Researcher: The target is a bacterial HI0074 family nucleotidyltransferase substrate-binding subunit: MDKIEVRWVQRFSNFEKAYLRFKESLDHPHPNELERNGIVQRFEFTLETGWKTLKDYLQAEGFEFPLTPKGTLRQAQQAGLITSAQQLIDALEVRNELAHDYDGEKFEKDEVIIRNEIYPALTDLYNFFVNRLLKRTTQIS

The starting nanobody, numbered sequentially, is: DVQLVESGGGLVQPGGSLRLSCAASESLSDYVVEAWYRQGPGEQRELVAVILGMVSAYYADSVKGRFTISRDNAKNMVYLLMSNLRPEDTAVYYCNRGINGPWGQGTQVTVSS

This is the structural model for those sequences.
Amino acid sequence: MDKIEVRWVQRFSNFEKAYLRFKESLDHPHPNELERNGIVQRFEFTLETGWKTLKDYLQAEGFEFPLTPKGTLRQAQQAGLITSAQQLIDALEVRNELAHDYDGEKFEKDEVIIRNEIYPALTDLYNFFVNRLLKRTTQIS
Amino acid sequence: DVQLVESGGGLVQPGGSLRLSCAASESLSDYVVEAWYRQGPGEQRELVAVILGMVSAYYADSVKGRFTISRDNAKNMVYLLMSNLRPEDTAVYYCNRGINGPWGQGTQVTVSS
């Protein structure tokens, strides 16, 4: 069994755990400081595991592309696999902003983007992987 | 080495119920996909039900609403609850885990009046 073919499925498990915890963290419509830190941390983990899972998926499918977050997202959209590459690329910029947000000033603006644009894009990515798992199981003979 | 043992099959009348069990020698929590397949006489093996990751499940149209797949990680078990059974459900049922995971030996389900 080629580890590259199985690798994205193993990484998907980590992405799923991060995604579900991130989704749960958004059940706080008016988060306090600890809840905000949790949202930021879980967003970062979900984004990181999501694009790495997508990278492994594209490699297993035989694509050749720049092995960077943006290269991965652009390749997946060019191949017609996802439609939310720009929202996920924007998510990389939000992650960079929040990593240097020492006084929390940027969080209020970025929370709106996280809830209304990034979370739906990460949800679409999650659903893409679930759909691909299903296709592989229906083709096992 | 993961070993899978199916059980719970048997002869049942139409409209009846059975619960199939799949015991695995290793923890199921490490696997993303847990599935049941079936193969009728002279037919190819077909997917019946699958758990995809932690929260998603899929059912073949022919069994949707009648069959339920579930997982018990504490007992290292996967189940297929079959209700309102029909003669066309007669098959050998196999559990499988992972995309390239091993097959068990299967358990015969026969639905006959």

Modeller: Every structure and binding outcome here is predicted from a model, not measured.

Researcher: What does the first step, G53R/Y58L in the nanobody's CDR2, do?

Modeller: It is predicted to bind far worse. Beforehand, binder Gly53 grazes target Phe12 and Glu16, and binder Tyr58 rests against target Leu134. The variant has no reliable placement on the target. Arginine may crowd a spot that fits glycine, but the two swaps cannot be separated. The starting design remains the current lead.

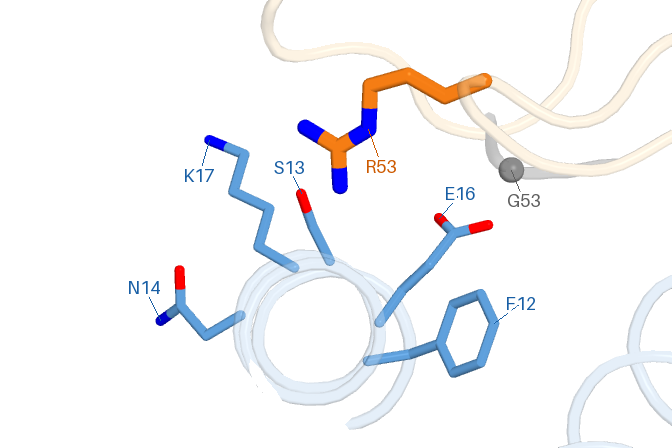
G53R, overlaid on the earlier pose near target Phe12 and Glu16, with the old side chain gray, the new one orange and target residues blue. In every panel, a dashed line is a polar contact in that particular model; the text follows the consensus of the predictions, so the two can differ.

Researcher: What about L52M/Y58K?

Modeller: Predicted affinity decreases sharply, so neither swap is kept. Binder Leu52 and Tyr58 together cover a hydrophobic patch formed by target Val130, Leu133 and Leu134. No dependable pose emerges afterward. A charged lysine plausibly suits that patch poorly, though methionine may contribute.

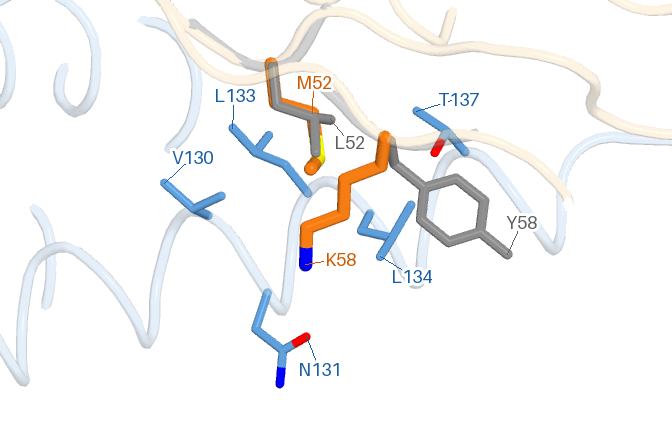
L52M/Y58K, overlaid on the earlier pose beside target Val130, Leu133 and Leu134.

Researcher: And V32I/G53S/M54K?

Modeller: That is predicted to be strongly deleterious and is dropped. In the current lead, Val32 sits against target Val9 and Phe12. Binder Met54 lies along target Glu16 and Leu20, hydrogen bonding to Glu16 through its backbone. The variant's binding mode is too uncertain to show which swap does the damage.

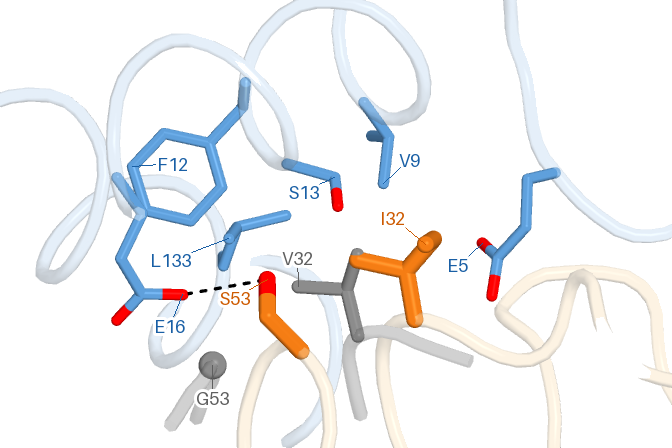
V32I/G53S near target Val9, Phe12 and Glu16.

Researcher: How does S56N fare?

Modeller: It is predicted to be beneficial and becomes the current lead. Binder Ser56 hardly reaches target Tyr126 and Val130, whereas asparagine hydrogen bonds to Tyr126 and nestles against Val130. The longer polar side chain seems to bridge a gap. The pose also shifts, and the binder's framework Tyr37 gains contact with target Ile140.

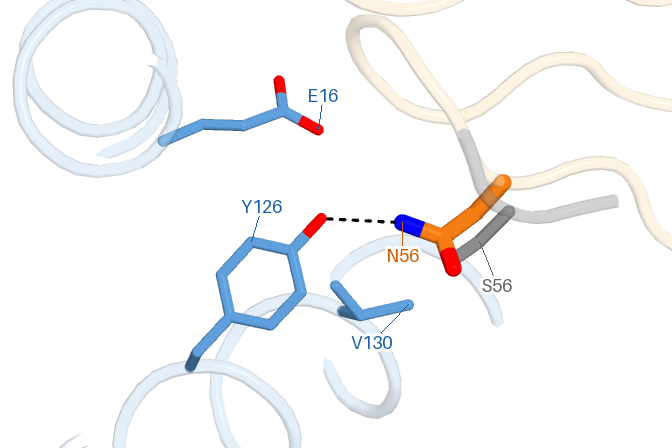
S56N beside target Tyr126 and Val130.

Researcher: What happens with Y31L/V55I?

Modeller: Predicted affinity increases, and both swaps carry forward. In CDR1, leucine meets target Ile4 and Glu5 as tyrosine does, and in CDR2, isoleucine keeps valine's contact with target Leu20. The gains appear elsewhere: binder Val32 reaches target Ser13, and binder Ile99 makes a backbone hydrogen bond to target Glu5. The smaller leucine may let the loops settle closer, but this step does not isolate it.

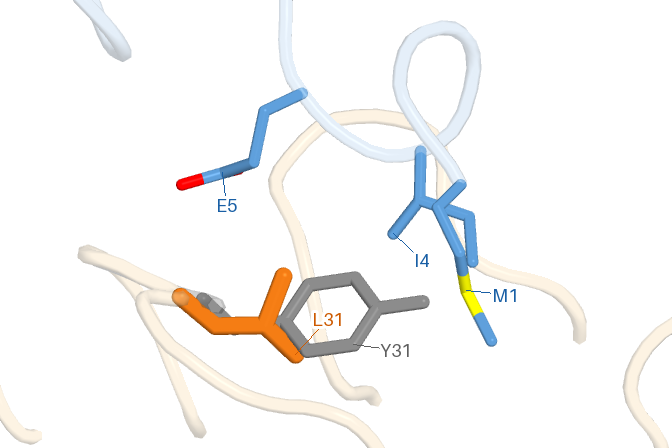
Y31L beside target Ile4 and Glu5.

Researcher: What does M54L do?

Modeller: It is predicted to be neutral, so methionine stays. Leucine keeps the backbone hydrogen bond to target Glu16 and the packing against Glu16 and Leu20, losing only the contact with target Lys17. Either hydrophobic side chain appears adequate here.

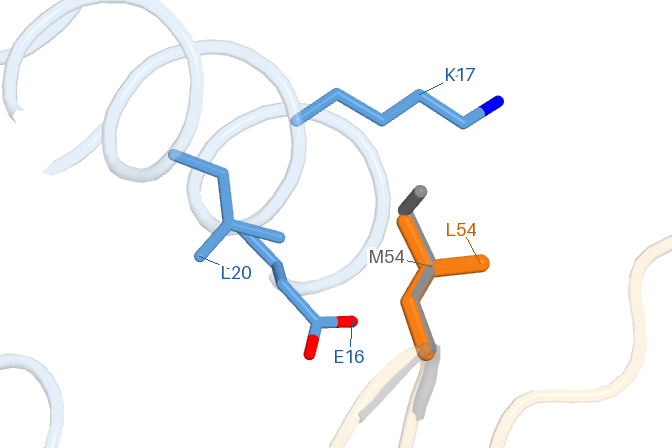
M54L with target Glu16, Lys17 and Leu20.

Researcher: And L28I in CDR1?

Modeller: Predicted affinity is essentially unchanged, and the current lead stands. Leucine touches target Met1, while isoleucine touches target Ile4 instead. Trading one hydrophobic contact for another at the target's N-terminus looks like an even exchange.

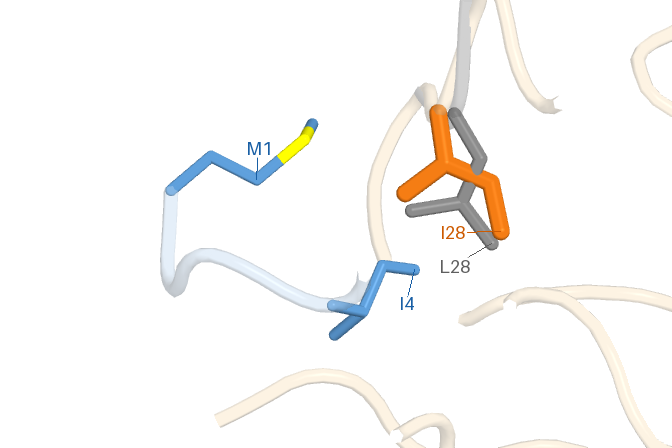
L28I near target Met1 and Ile4.

Researcher: How about V33I/L52I?

Modeller: The pair is computed to be neutral and is not adopted. Binder residue 33 keeps target Thr137 and adds Leu133. Binder residue 52 keeps target Leu133 and Leu134 and adds Val130, which binder Tyr58 now reaches too. The contacts do not explain why this extra packing brings no gain.

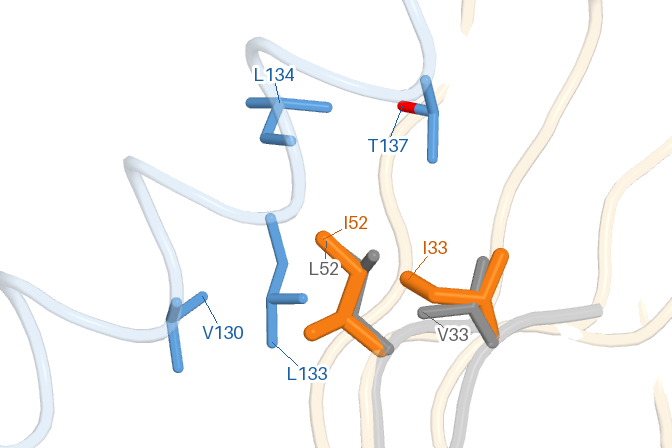
V33I/L52I against target Val130, Leu133, Leu134 and Thr137.

Researcher: What comes of M54K/Y58A/N96V?

Modeller: It is predicted to destabilize the complex greatly and is discarded. Originally, binder Met54 lies against target Glu16, Lys17 and Leu20, binder Tyr58 covers target Leu134, and binder Asn96 skims target Ile140. The variant cannot be placed with confidence. Lysine could put a charge beside target Leu20 and the like-charged Lys17, while alanine removes an aromatic ring, and either might be costly.

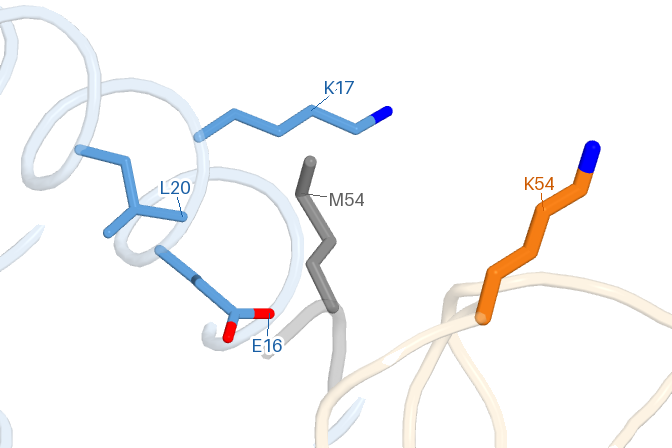
M54K, overlaid on the earlier pose by target Glu16, Lys17 and Leu20.

Researcher: What about G53K alone?

Modeller: It is computed to be highly unfavorable, so glycine stays. Binder Gly53 only brushes target Glu16, and with lysine there is no trustworthy pose. Although lysine could in principle pair with that glutamate, this result and the earlier step containing arginine suggest too little room for a long side chain, or a loop shape that prefers glycine.

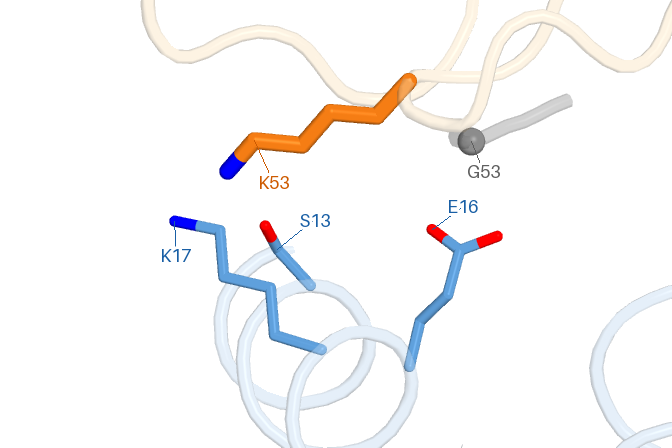
G53K, overlaid on the earlier pose near target Ser13, Glu16 and Lys17.

Researcher: And L31N?

Modeller: This variant is predicted to bind much worse, and leucine is retained. Binder Leu31 leans on target Ile4 and Glu5, but asparagine holds no lasting contact. Backbone hydrogen bonds disappear as well, from binder Val32 to target Glu5 and from binder Ile99 to target Ile4 and Glu5. Since tyrosine also packs here, a sizable nonpolar surface probably holds the target's N-terminal segment against CDR1 and CDR3.

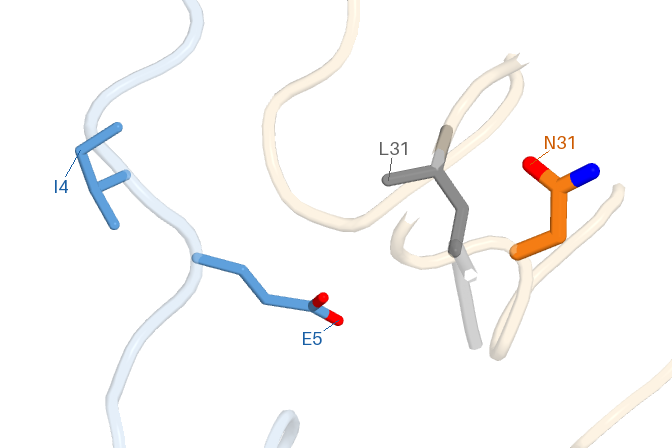
L31N next to target Ile4 and Glu5.

Researcher: What does G53S/N96M/G98R give?

Modeller: Predicted affinity decreases, leaving the current lead in place. All three original residues make only glancing contact. Serine now meets target Phe12 and hydrogen bonds to Glu16, methionine packs against target Ile140, and arginine just grazes target Asp2. Binder Arg45 also gains target Ser141. However, binder Leu31 loses target Glu5, and binder Val32 loses its hydrogen bond to Glu5 and its packing against Phe12. Those CDR1 losses seem to outweigh the additions.

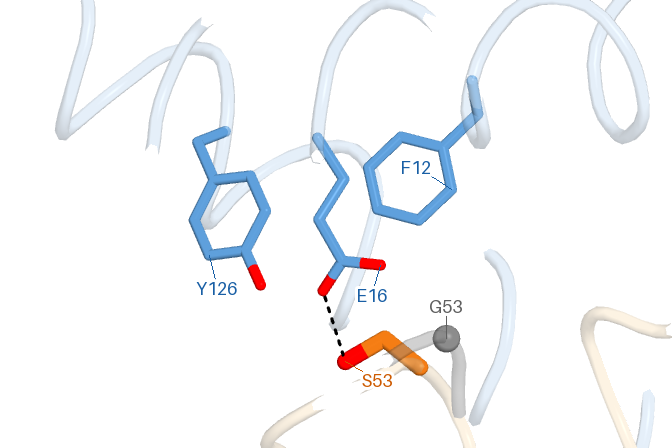
G53S with target Phe12, Glu16 and Tyr126.

Researcher: How does L52I/Y58F/N100D come out?

Modeller: It is predicted to stabilize the complex and becomes the current lead. Binder Ile52 and Phe58 keep their predecessors' hydrophobic contacts, and each adds target Val130. In CDR3, Asn100's packing and backbone hydrogen bond with target Ile4 give way to a salt bridge between Asp100 and target Arg136. Binder Ile99 also loses its backbone bond to Ile4, while binder Val33 gains one to target Glu5 and binder Arg45 meets target Ser141. Both the charge pair and fuller hydrophobic coverage could help, but no swap is isolated.

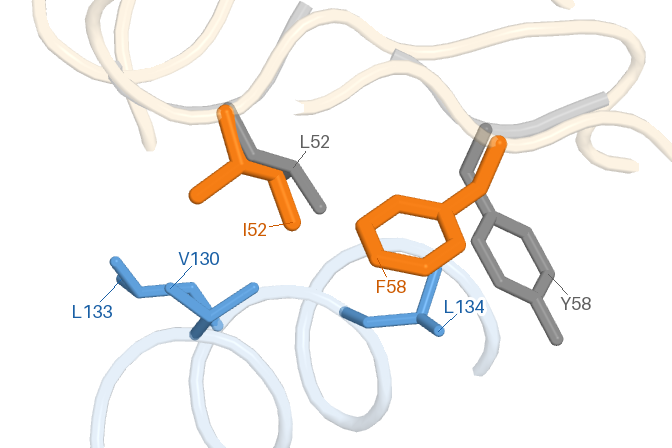
L52I/Y58F against target Val130, Leu133 and Leu134.

Researcher: What about I52A/G53S/I99P?

Modeller: That is predicted to be severely deleterious and is set aside. Binder Ile52 covers target Val130, Leu133 and Leu134, and binder Gly53 skirts target Glu16. Binder Ile99 contacts target Glu5, Val9 and Arg136, with a backbone hydrogen bond to Glu5. No convincing pose survives the swaps. Alanine sheds hydrophobic bulk, and proline constrains the loop and lacks a backbone NH to donate, making both plausible causes.

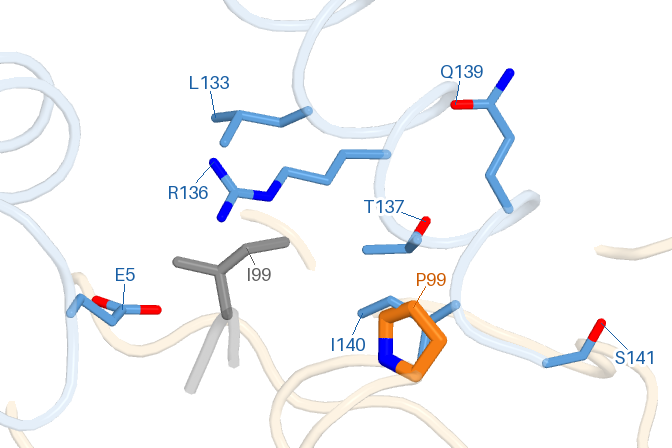
I99P, overlaid on the earlier pose near target Glu5, Arg136 and Ile140.

Researcher: And M54L/I99G?

Modeller: It is predicted to bind worse and is not kept. Binder Leu54 preserves methionine's contacts with target Glu16 and Leu20, but binder Gly99 retains none of isoleucine's. The pose shifts, bringing binder Val33 and Val50 onto target Thr137, while CDR1 loses contacts with target Glu5 and Ser13. Because M54L alone is predicted to be neutral in an earlier lead, I99G is the likelier cause.

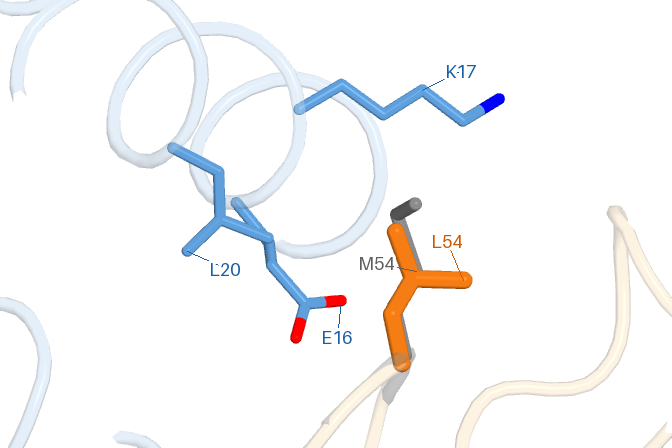
M54L alongside target Glu16, Lys17 and Leu20.

Researcher: What does I55V do?

Modeller: It is predicted to bind about equally well, so isoleucine stays. Both side chains rest on target Leu20, and the extra carbon seems dispensable. This suggests that Y31L supplies the earlier gain from Y31L/V55I, although the surrounding sequence now differs.

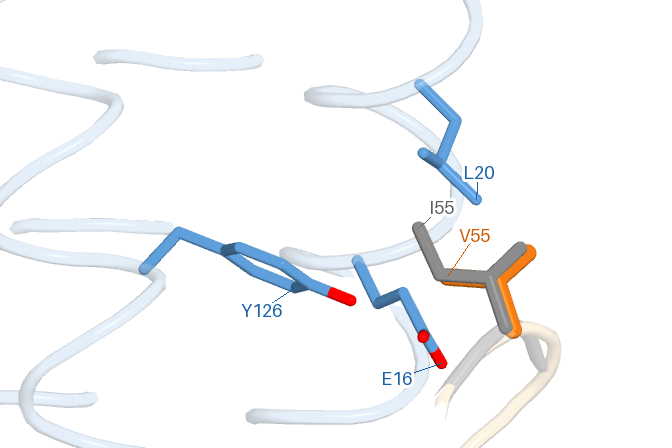
I55V near target Glu16, Leu20 and Tyr126.

Researcher: How about D30T/I99A?

Modeller: It is computed to be unfavorable, and the current lead holds. Binder Asp30 lightly touches target Glu5, Ser13 and Lys17, whereas threonine makes no stable contact. Binder Ala99 gives up isoleucine's contacts and merely skims the target's C-terminal end. The pose shifts, with binder Val50 gaining target Thr137 and CDR1 losing contacts with target Glu5 and Ser13. The resemblance to the I99G step suggests that bulk at position 99 helps position the nanobody.

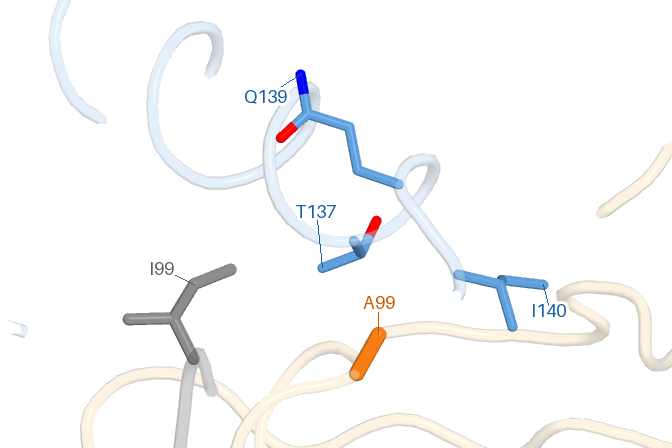
I99A, with the old binder overlaid on the new pose, near target Thr137, Gln139 and Ile140.

Researcher: Which design is best overall?

Modeller: The one carrying Y31L/L52I/V55I/S56N/Y58F/N100D, which is predicted to bind far better than the start, with a confidently modelled interface: DVQLVESGGGLVQPGGSLRLSCAASESLSDLVVEAWYRQGPGEQRELVAVIIGMINAFYADSVKGRFTISRDNAKNMVYLLMSNLRPEDTAVYYCNRGIDGPWGQGTQVTVSS

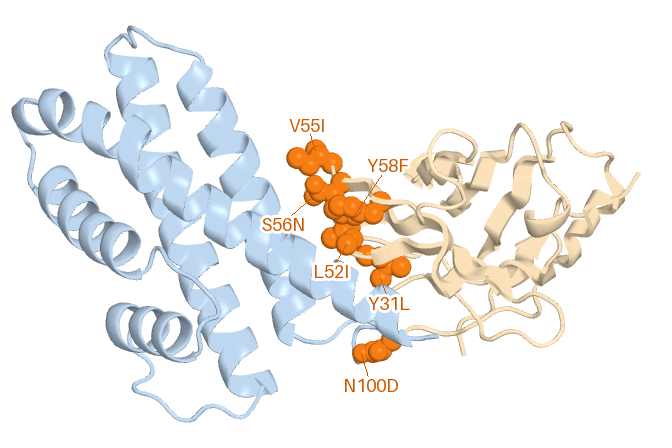
The final complex, with the target pale blue, the binder pale orange and side chains that differ from the start as orange spheres.

Researcher: So what does this target want from a binder?

Modeller: The predictions favor hydrophobic coverage of its helices and a hold on its N-terminal segment. Binder Leu31, Val32 and Ile99 supply nonpolar bulk around target Glu5, Val9 and Phe12, supported by backbone hydrogen bonds to Glu5. Aliphatic Ile52 and aromatic Phe58 on the binder cover target Val130, Leu133 and Leu134. Target Leu20 accepts methionine or leucine at binder position 54 and isoleucine or valine at 55. The binder's framework Tyr37, Arg45, Leu47 and Trp103 cradle the target's C-terminal end.

Polar side chains are favored where they have a partner: binder Asn56 with target Tyr126 and, less certainly, binder Asp100 with target Arg136.

The predictions argue against asparagine at binder position 31 and long, positively charged side chains at 53, where glycine is safest. Combined swaps also caution against shrinking Ile99, placing lysine at 54 or removing the ring at 58. Added contacts elsewhere appear not to compensate for loosening CDR1 from target Glu5.